Student: The target is a bacterial ATP synthase F1 complex delta/epsilon subunit N-terminal domain-containing protein.

Target sequence: MKKFKFELVGIEKNYLEEEIEALICETDLGEISILANHHPLITVVKKGEIKIKKNGEIQKILLPFDSILEVKENKARILTMFPI

Starting nanobody sequence: QVQLVESGGGSVQAGGSLRLSCAASGKISSLYIMGWFRQAPGKEREGVAALRPVIGYTYYADSVKGRFTVSLDNAKNTVYLQMNSLKPEDTALYYCAARDSYSSKPLLSDEYDYWGQGTQVTVSA

Here is the predicted structure of the unmutated complex.
Amino acid sequence: MKKFKFELVGIEKNYLEEEIEALICETDLGEISILANHHPLITVVKKGEIKIKKNGEIQKILLPFDSILEVKENKARILTMFPI
Amino acid sequence: QVQLVESGGGSVQAGGSLRLSCAASGKISSLYIMGWFRQAPGKEREGVAALRPVIGYTYYADSVKGRFTVSLDNAKNTVYLQMNSLKPEDTALYYCAARDSYSSKPLLSDEYDYWGQGTQVTVSA
Repeated sequence: MKKFKFELVGIEKNYLEEEIEALICETDLGEISILANHHPLITVVKKGEIKIKKNGEIQKILLPFDSILEVKENKARILTMFPI
Repeated sequence: QVQLVESGGGSVQAGGSLRLSCAASGKISSLYIMGWFRQAPGKEREGVAALRPVIGYTYYADSVKGRFTVSLDNAKNTVYLQMNSLKPEDTALYYCAARDSYSSKPLLSDEYDYWGQGTQVTVSA
């Protein structure tokens, strides 16, 4: 399975950095799935449960705030605006 | 300063189950990672399981994957390690540990600053 770098980043610190196969999250326009080599994208991601696929297994992650998803250059980065 | 208190250790037969608890003195949500470690006599301390409390992300050593589950109860400010299908080789002193800053390697003991005193788990054949 092709992989890409996933980062969950806050204002002052990283929460998570992983190599993953898929990112599934909710936007204002509905659910989206990001796979390796996805075309560039910037969108708002709703707070709540998101999913990642790593090593063939799905893991659920709590996104505590509405955030910005940036996809480019085989990397997906979720930027949360609030410290926890 | 974070204080951690483990409980729930004991003796069981192979194939049995135990649930370990780790109560924290401060809000668990302010910790970046919490982990379970174990040390058998004559061996190095090894990471067993960990989680990132804010986002619920979990990590497991290969030797326990599918048998052990780490979980969080925010209301009780407690992290659990559910250990199923126990084997004699799981016999060890189990420690809870925590860190209040980022770590990319949550199963390495050197990454942790706060440690409990440990609880003994013994699995007989």

Tutor: All structures and binding effects discussed here are computed predictions, not laboratory measurements.

Student: Numbering each chain sequentially, the first step is Y32K in the nanobody's CDR1. The tyrosine rests against target K13 and hydrogen-bonds to it. What happens?

Tutor: The variant scores about level with the starting design, which remains the current lead. It has no reliable pose, so contacts cannot explain why placing lysine near another lysine costs so little.

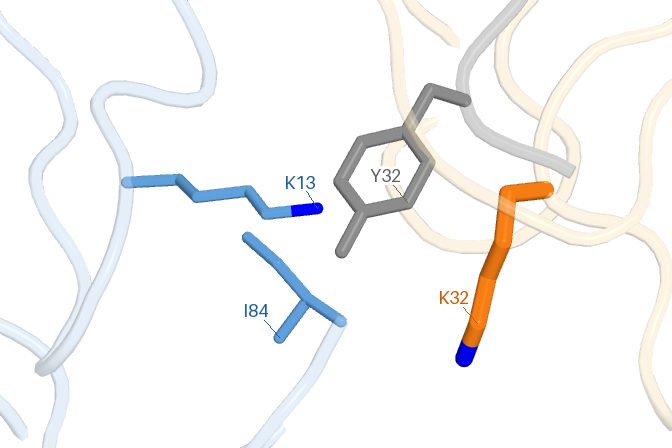
Y32K near target K13 and I84, with the old side chain gray, the new one orange and target residues blue. Each close-up shows one of several predicted models, with close polar atoms joined by dashes; the description keeps to bonds found in a majority of the models.

Student: What about I55P in CDR2? The isoleucine touches target L8, L16 and I61, and shares a backbone hydrogen bond with target L62.

Tutor: It is a poorer predicted binder, and its placement is uncertain. Proline restricts the backbone and has no amide hydrogen, so it may distort this loop as well as reduce its hydrophobic contact.

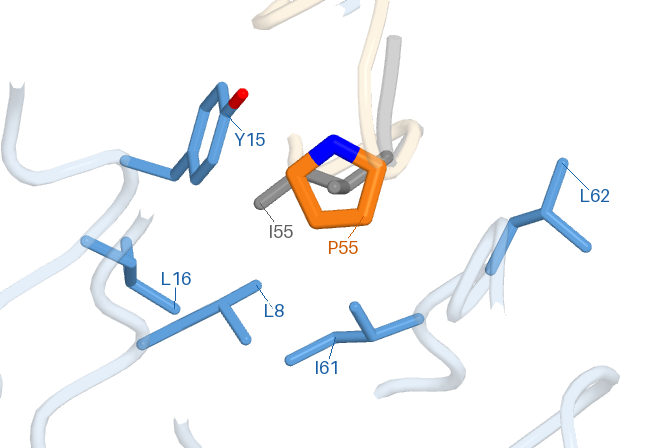
I55P laid onto the earlier pose, near target L8, L16, I61 and L62.

Student: Next is Y57F/Y102H. In CDR2, Y57 lies against target L16, E18, I52, Q59 and I61. In CDR3, Y102 meets target N14 and Y15.

Tutor: The pair scores below the current lead. With no dependable pose and two mutations at once, this step alone cannot show which is responsible.

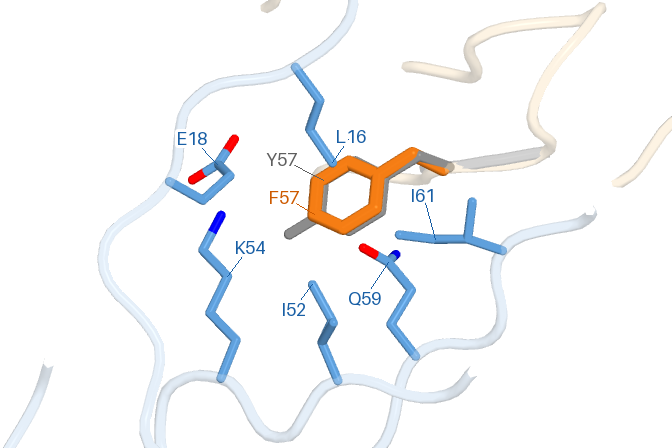
Y57F among target L16, E18, I52, Q59 and I61.

Student: And Y57D/Y102G, replacing the same two tyrosines?

Tutor: That is predicted to bind worse. The new contacts are unclear, but both rings are gone, and aspartate would bring a negative charge near target E18. Either could hurt.

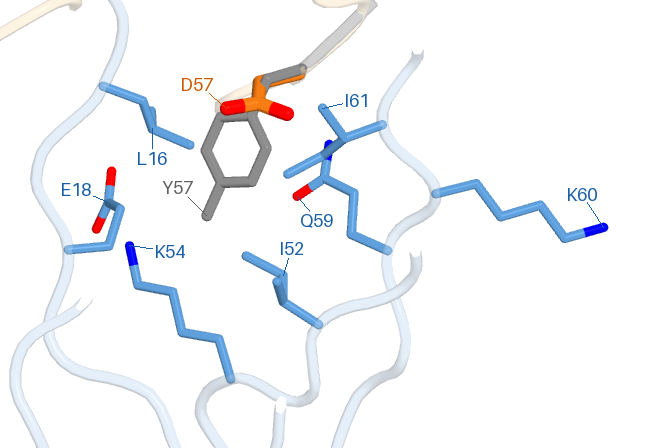
Y57D laid onto the earlier pose, near target L16, E18, I52 and I61.

Student: How does Y57F fare alone, on that patch around target L16, I52 and I61?

Tutor: It is a better predicted binder and becomes the current lead. F57 keeps the same neighbours, suggesting that this largely hydrophobic patch prefers a ring without a hydroxyl. Elsewhere, binder V54 and I55 gain contact with target Y15, and binder Y59 settles against target E18. Binder I55 loses its backbone bond, and binder Y102 leaves target Y15. The result also points to Y102H as the liability in the earlier pair.

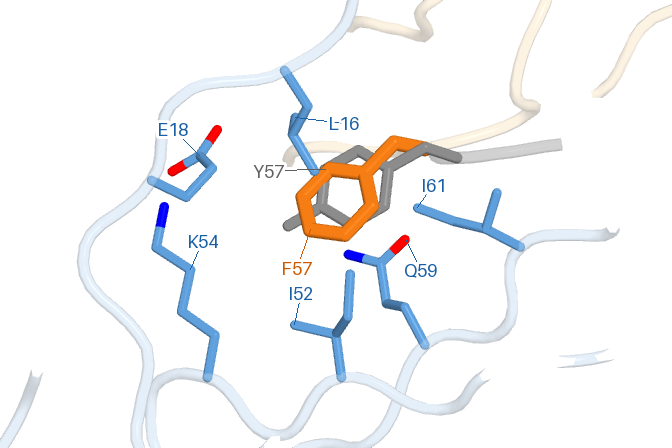
Y57F beside target L16, E18, I52, Q59 and I61.

Student: Then comes F57Q/Y102E. F57 covers that patch, while Y102 now touches target N14, L16 and E17, hydrogen-bonding to the E17 backbone.

Tutor: This is expected to be a far weaker binder. No trustworthy pose emerges. Flexible polar chains probably replace the rings poorly, and glutamate may repel target E17, though the effects cannot be separated.

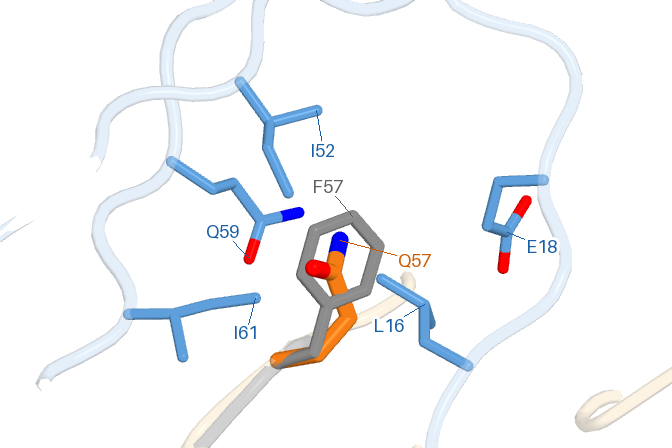
F57Q laid onto the earlier pose, near target L16, I52 and I61.

Student: What of Y102F, which removes the hydroxyl bonded to the backbone of target E17?

Tutor: It scores above the current lead and takes its place. F102 still lies against target N14, L16 and E17, without the hydrogen bond. Perhaps that bond does not repay the cost of taking the hydroxyl out of water.

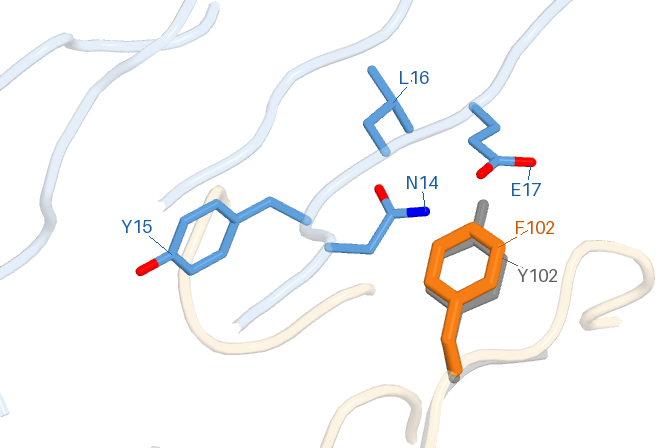
Y102F beside target N14, Y15, L16 and E17.

Student: And F102L, where the ring meets target N14, L16 and E17?

Tutor: The variant is predicted to bind far worse and cannot be placed with confidence. Leucine is hydrophobic too, so the site probably depends on phenylalanine's broad, flat shape.

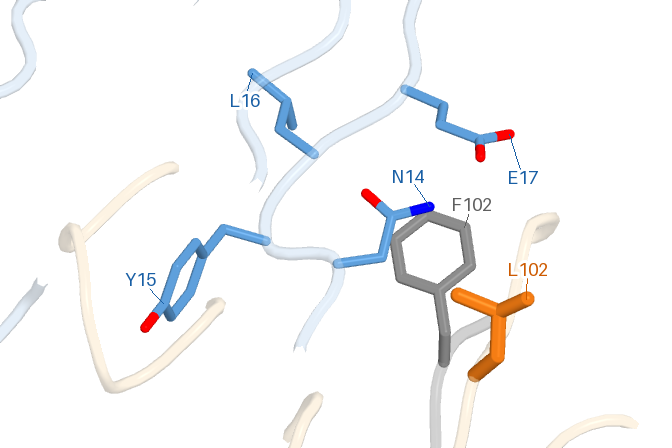
F102L laid onto the earlier pose, near target N14, L16 and E17.

Student: Back in CDR1, Y32 now simply leans on target K13. What does Y32Q do?

Tutor: It gives a better predicted binder, so the current lead now carries Y32Q/Y57F/Y102F. Q32 hydrogen-bonds to the backbone of target Y15. Its neutral, flexible amide may suit that backbone better than tyrosine or lysine does.

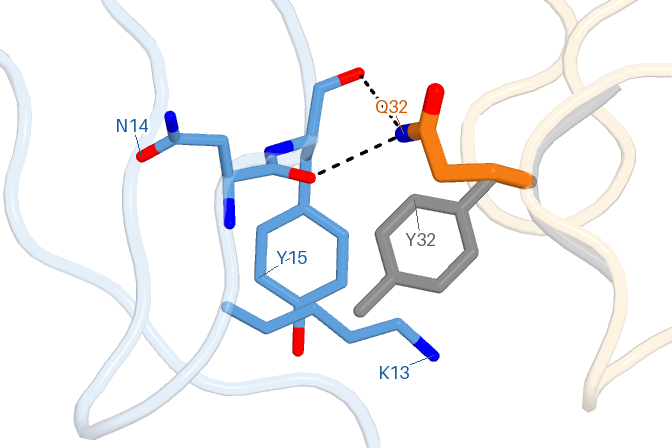
Y32Q beside target K13, N14 and Y15.

Student: Next is I55A/F102W. Here I55 touches target Y15, L16, I61 and F82, and F102 touches target N14, L16 and E17.

Tutor: That scores far below the current lead, with no reliable pose. Alanine may leave a hydrophobic gap, and tryptophan may be too bulky, but neither mutation is tested alone.

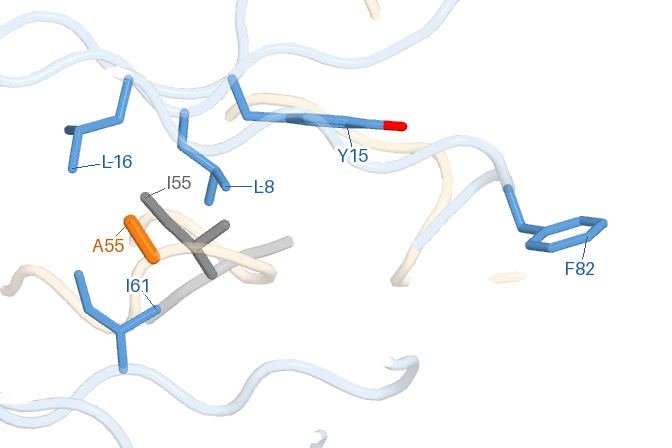
I55A among target Y15, L16, I61 and F82.

Student: How about S29L/S104T, in CDR1 and CDR3? Neither serine has a lasting contact with the target.

Tutor: The pair is expected to be a stronger binder, and both mutations join the current lead. T104 rests against target E17, while L29 finds no consistent partner. Binder F102 gains contact with target Y15, and binder Q32 loses its bond to that residue's backbone. Threonine's extra methyl group may improve the fit, but a contribution from L29 cannot be excluded.

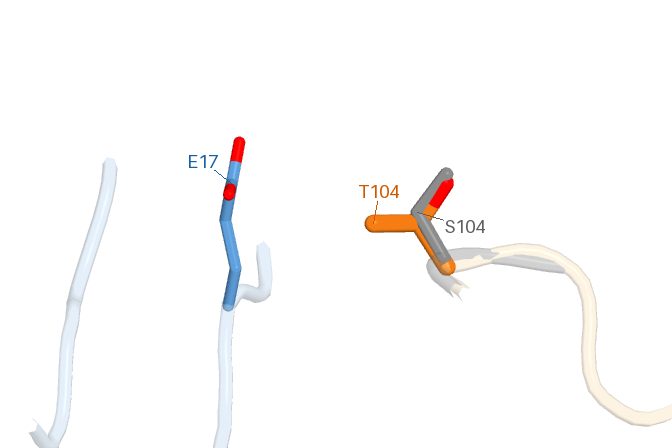
S104T beside target E17.

Student: What about R52K/I55L in CDR2? R52 only grazes target Y15, L16 and E18, whereas I55 sits against target Y15, L16, I61 and F82.

Tutor: It is a far poorer predicted binder, and its pose is uncertain. Charge and hydrophobicity are preserved, so side-chain shape probably matters at one or both positions.

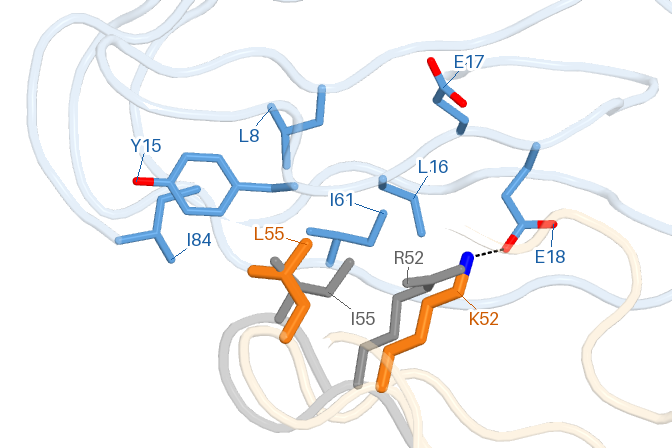
R52K/I55L near target Y15, L16, E18 and I61.

Student: Also in CDR2, V54 contacts target Y15 and F82. How does V54I compare?

Tutor: It is predicted to bind about as well, and the current lead keeps valine. I54 touches the same residues, so the added carbon seems to be tolerated without contributing much.

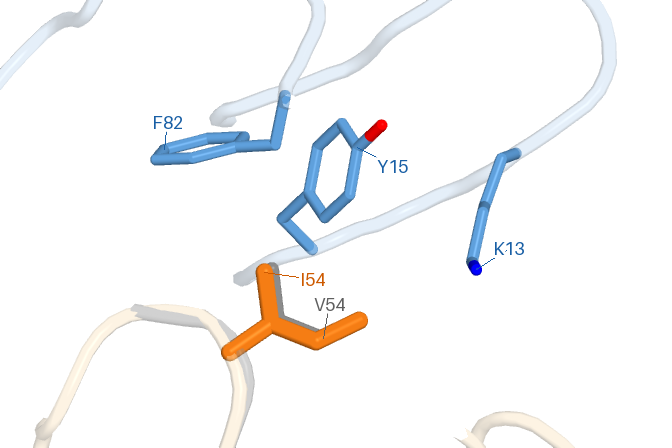
V54I near target K13, Y15 and F82.

Student: And Y59K? This CDR2 tyrosine lies against target E18 and hydrogen-bonds to it.

Tutor: The variant scores far below the current lead. A salt bridge might seem plausible, but there is no dependable pose to support one. The rigid ring probably supplies a contact surface and a well-placed hydroxyl that lysine cannot match.

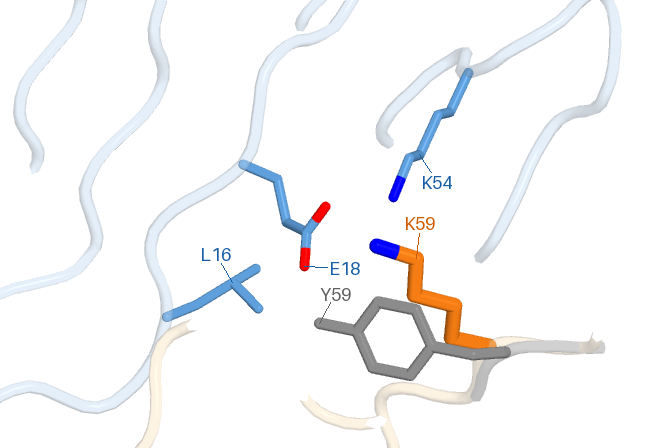
Y59K near target L16, E18 and K54.

Student: Next is R52I/G56H in CDR2. R52 brushes target Y15, L16 and E18, and G56 just reaches target Q59.

Tutor: This is predicted to bind far worse. I52 grazes target Y15 and L16, H56 meets target L62, and binder I55 regains its backbone bond to that leucine. However, binder Y59 no longer rests against target E18. Losing arginine near that glutamate, or glycine's flexibility, may outweigh the added contacts.

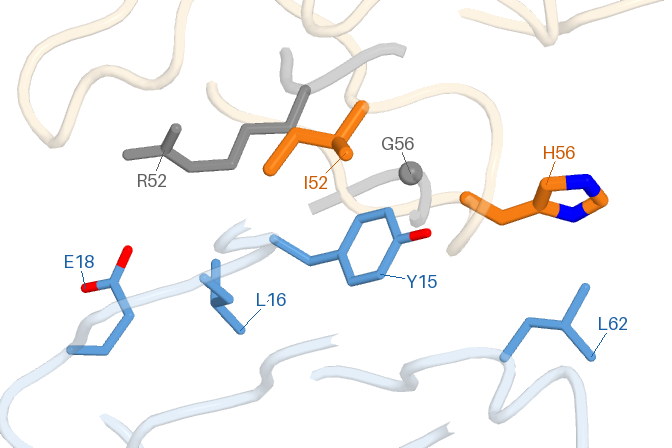
R52I/G56H near target Y15, L16, E18 and L62.

Student: What does R52N do alone, given the arginine's light contact with target Y15, L16 and E18?

Tutor: It is expected to be a far weaker binder, with no reliable placement. So R52 matters more than its contacts suggest. It may offset the charge of target E18 or support neighbouring binder side chains.

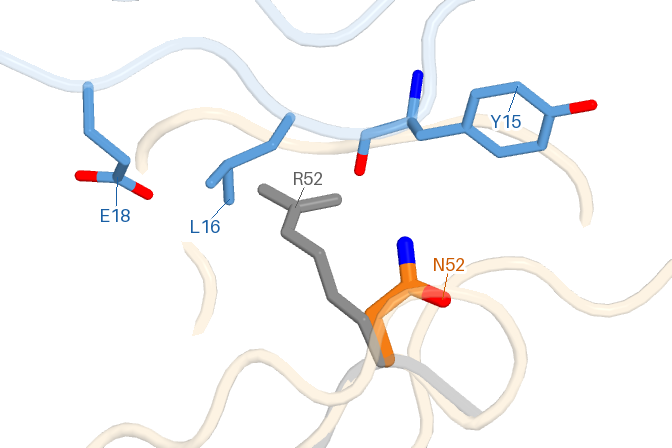
R52N laid onto the earlier pose, near target Y15, L16 and E18.

Student: And R99K in CDR3, where the arginine has no persistent target contact?

Tutor: It scores about the same as the current lead and is not kept. K99 also lacks a stable target partner, which may explain why the swap matters little.

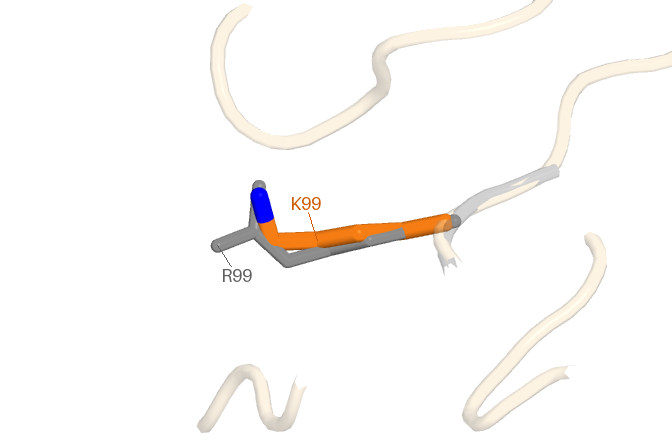
R99K, with no target residue close enough to draw.

Student: What about L31F in CDR1? The leucine makes no regular contact with the target.

Tutor: Predicted binding is essentially unchanged, so the current lead stands. F31 does not engage the target consistently either, and the larger side chain appears to add nothing.

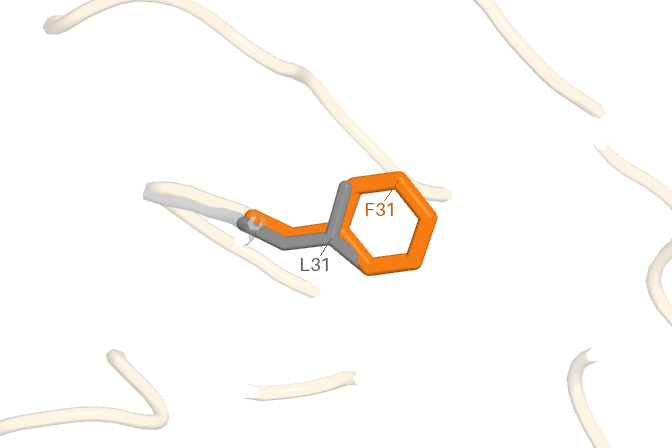
L31F, with no target residue near enough to show.

Student: Which design comes out best overall?

Tutor: The one carrying S29L/Y32Q/Y57F/Y102F/S104T. It is a far better predicted binder than the starting nanobody, and its interface is modelled with confidence.

Final sequence: QVQLVESGGGSVQAGGSLRLSCAASGKILSLQIMGWFRQAPGKEREGVAALRPVIGFTYYADSVKGRFTVSLDNAKNTVYLQMNSLKPEDTALYYCAARDSFSTKPLLSDEYDYWGQGTQVTVSA

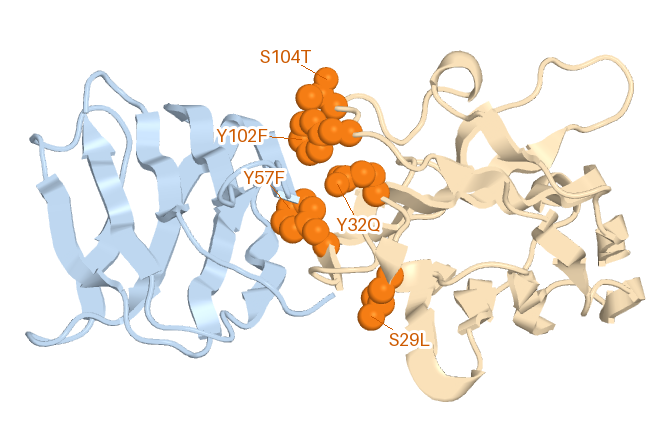
The whole final complex, with the target pale blue, the binder pale orange and side chains that differ from the start as orange spheres.

Student: So what does this target want from a binder?

Tutor: The predictions favor hydrophobic contact from CDR2 and CDR3, especially phenylalanine at binder positions 57 and 102. F57 covers target L16, E18, I52, Q59 and I61, while F102 lies along target N14 through E17. Valine or isoleucine suits binder position 54, against target Y15 and F82, and binder I55 extends that contact to target L16 and I61.

Polar groups complete the modelled interface. Binder Q32 hydrogen-bonds to the backbone of target N14, binder T58 to target Q59, and binder Y59 to target E18. Binder T104 rests on target E17, although its benefit is seen only together with S29L. The predictions also favor keeping binder R52, despite its light contact.

They argue against proline at binder position 55, asparagine at 52, lysine at 59 and leucine at 102, and against replacing both rings at 57 and 102 with small or polar residues.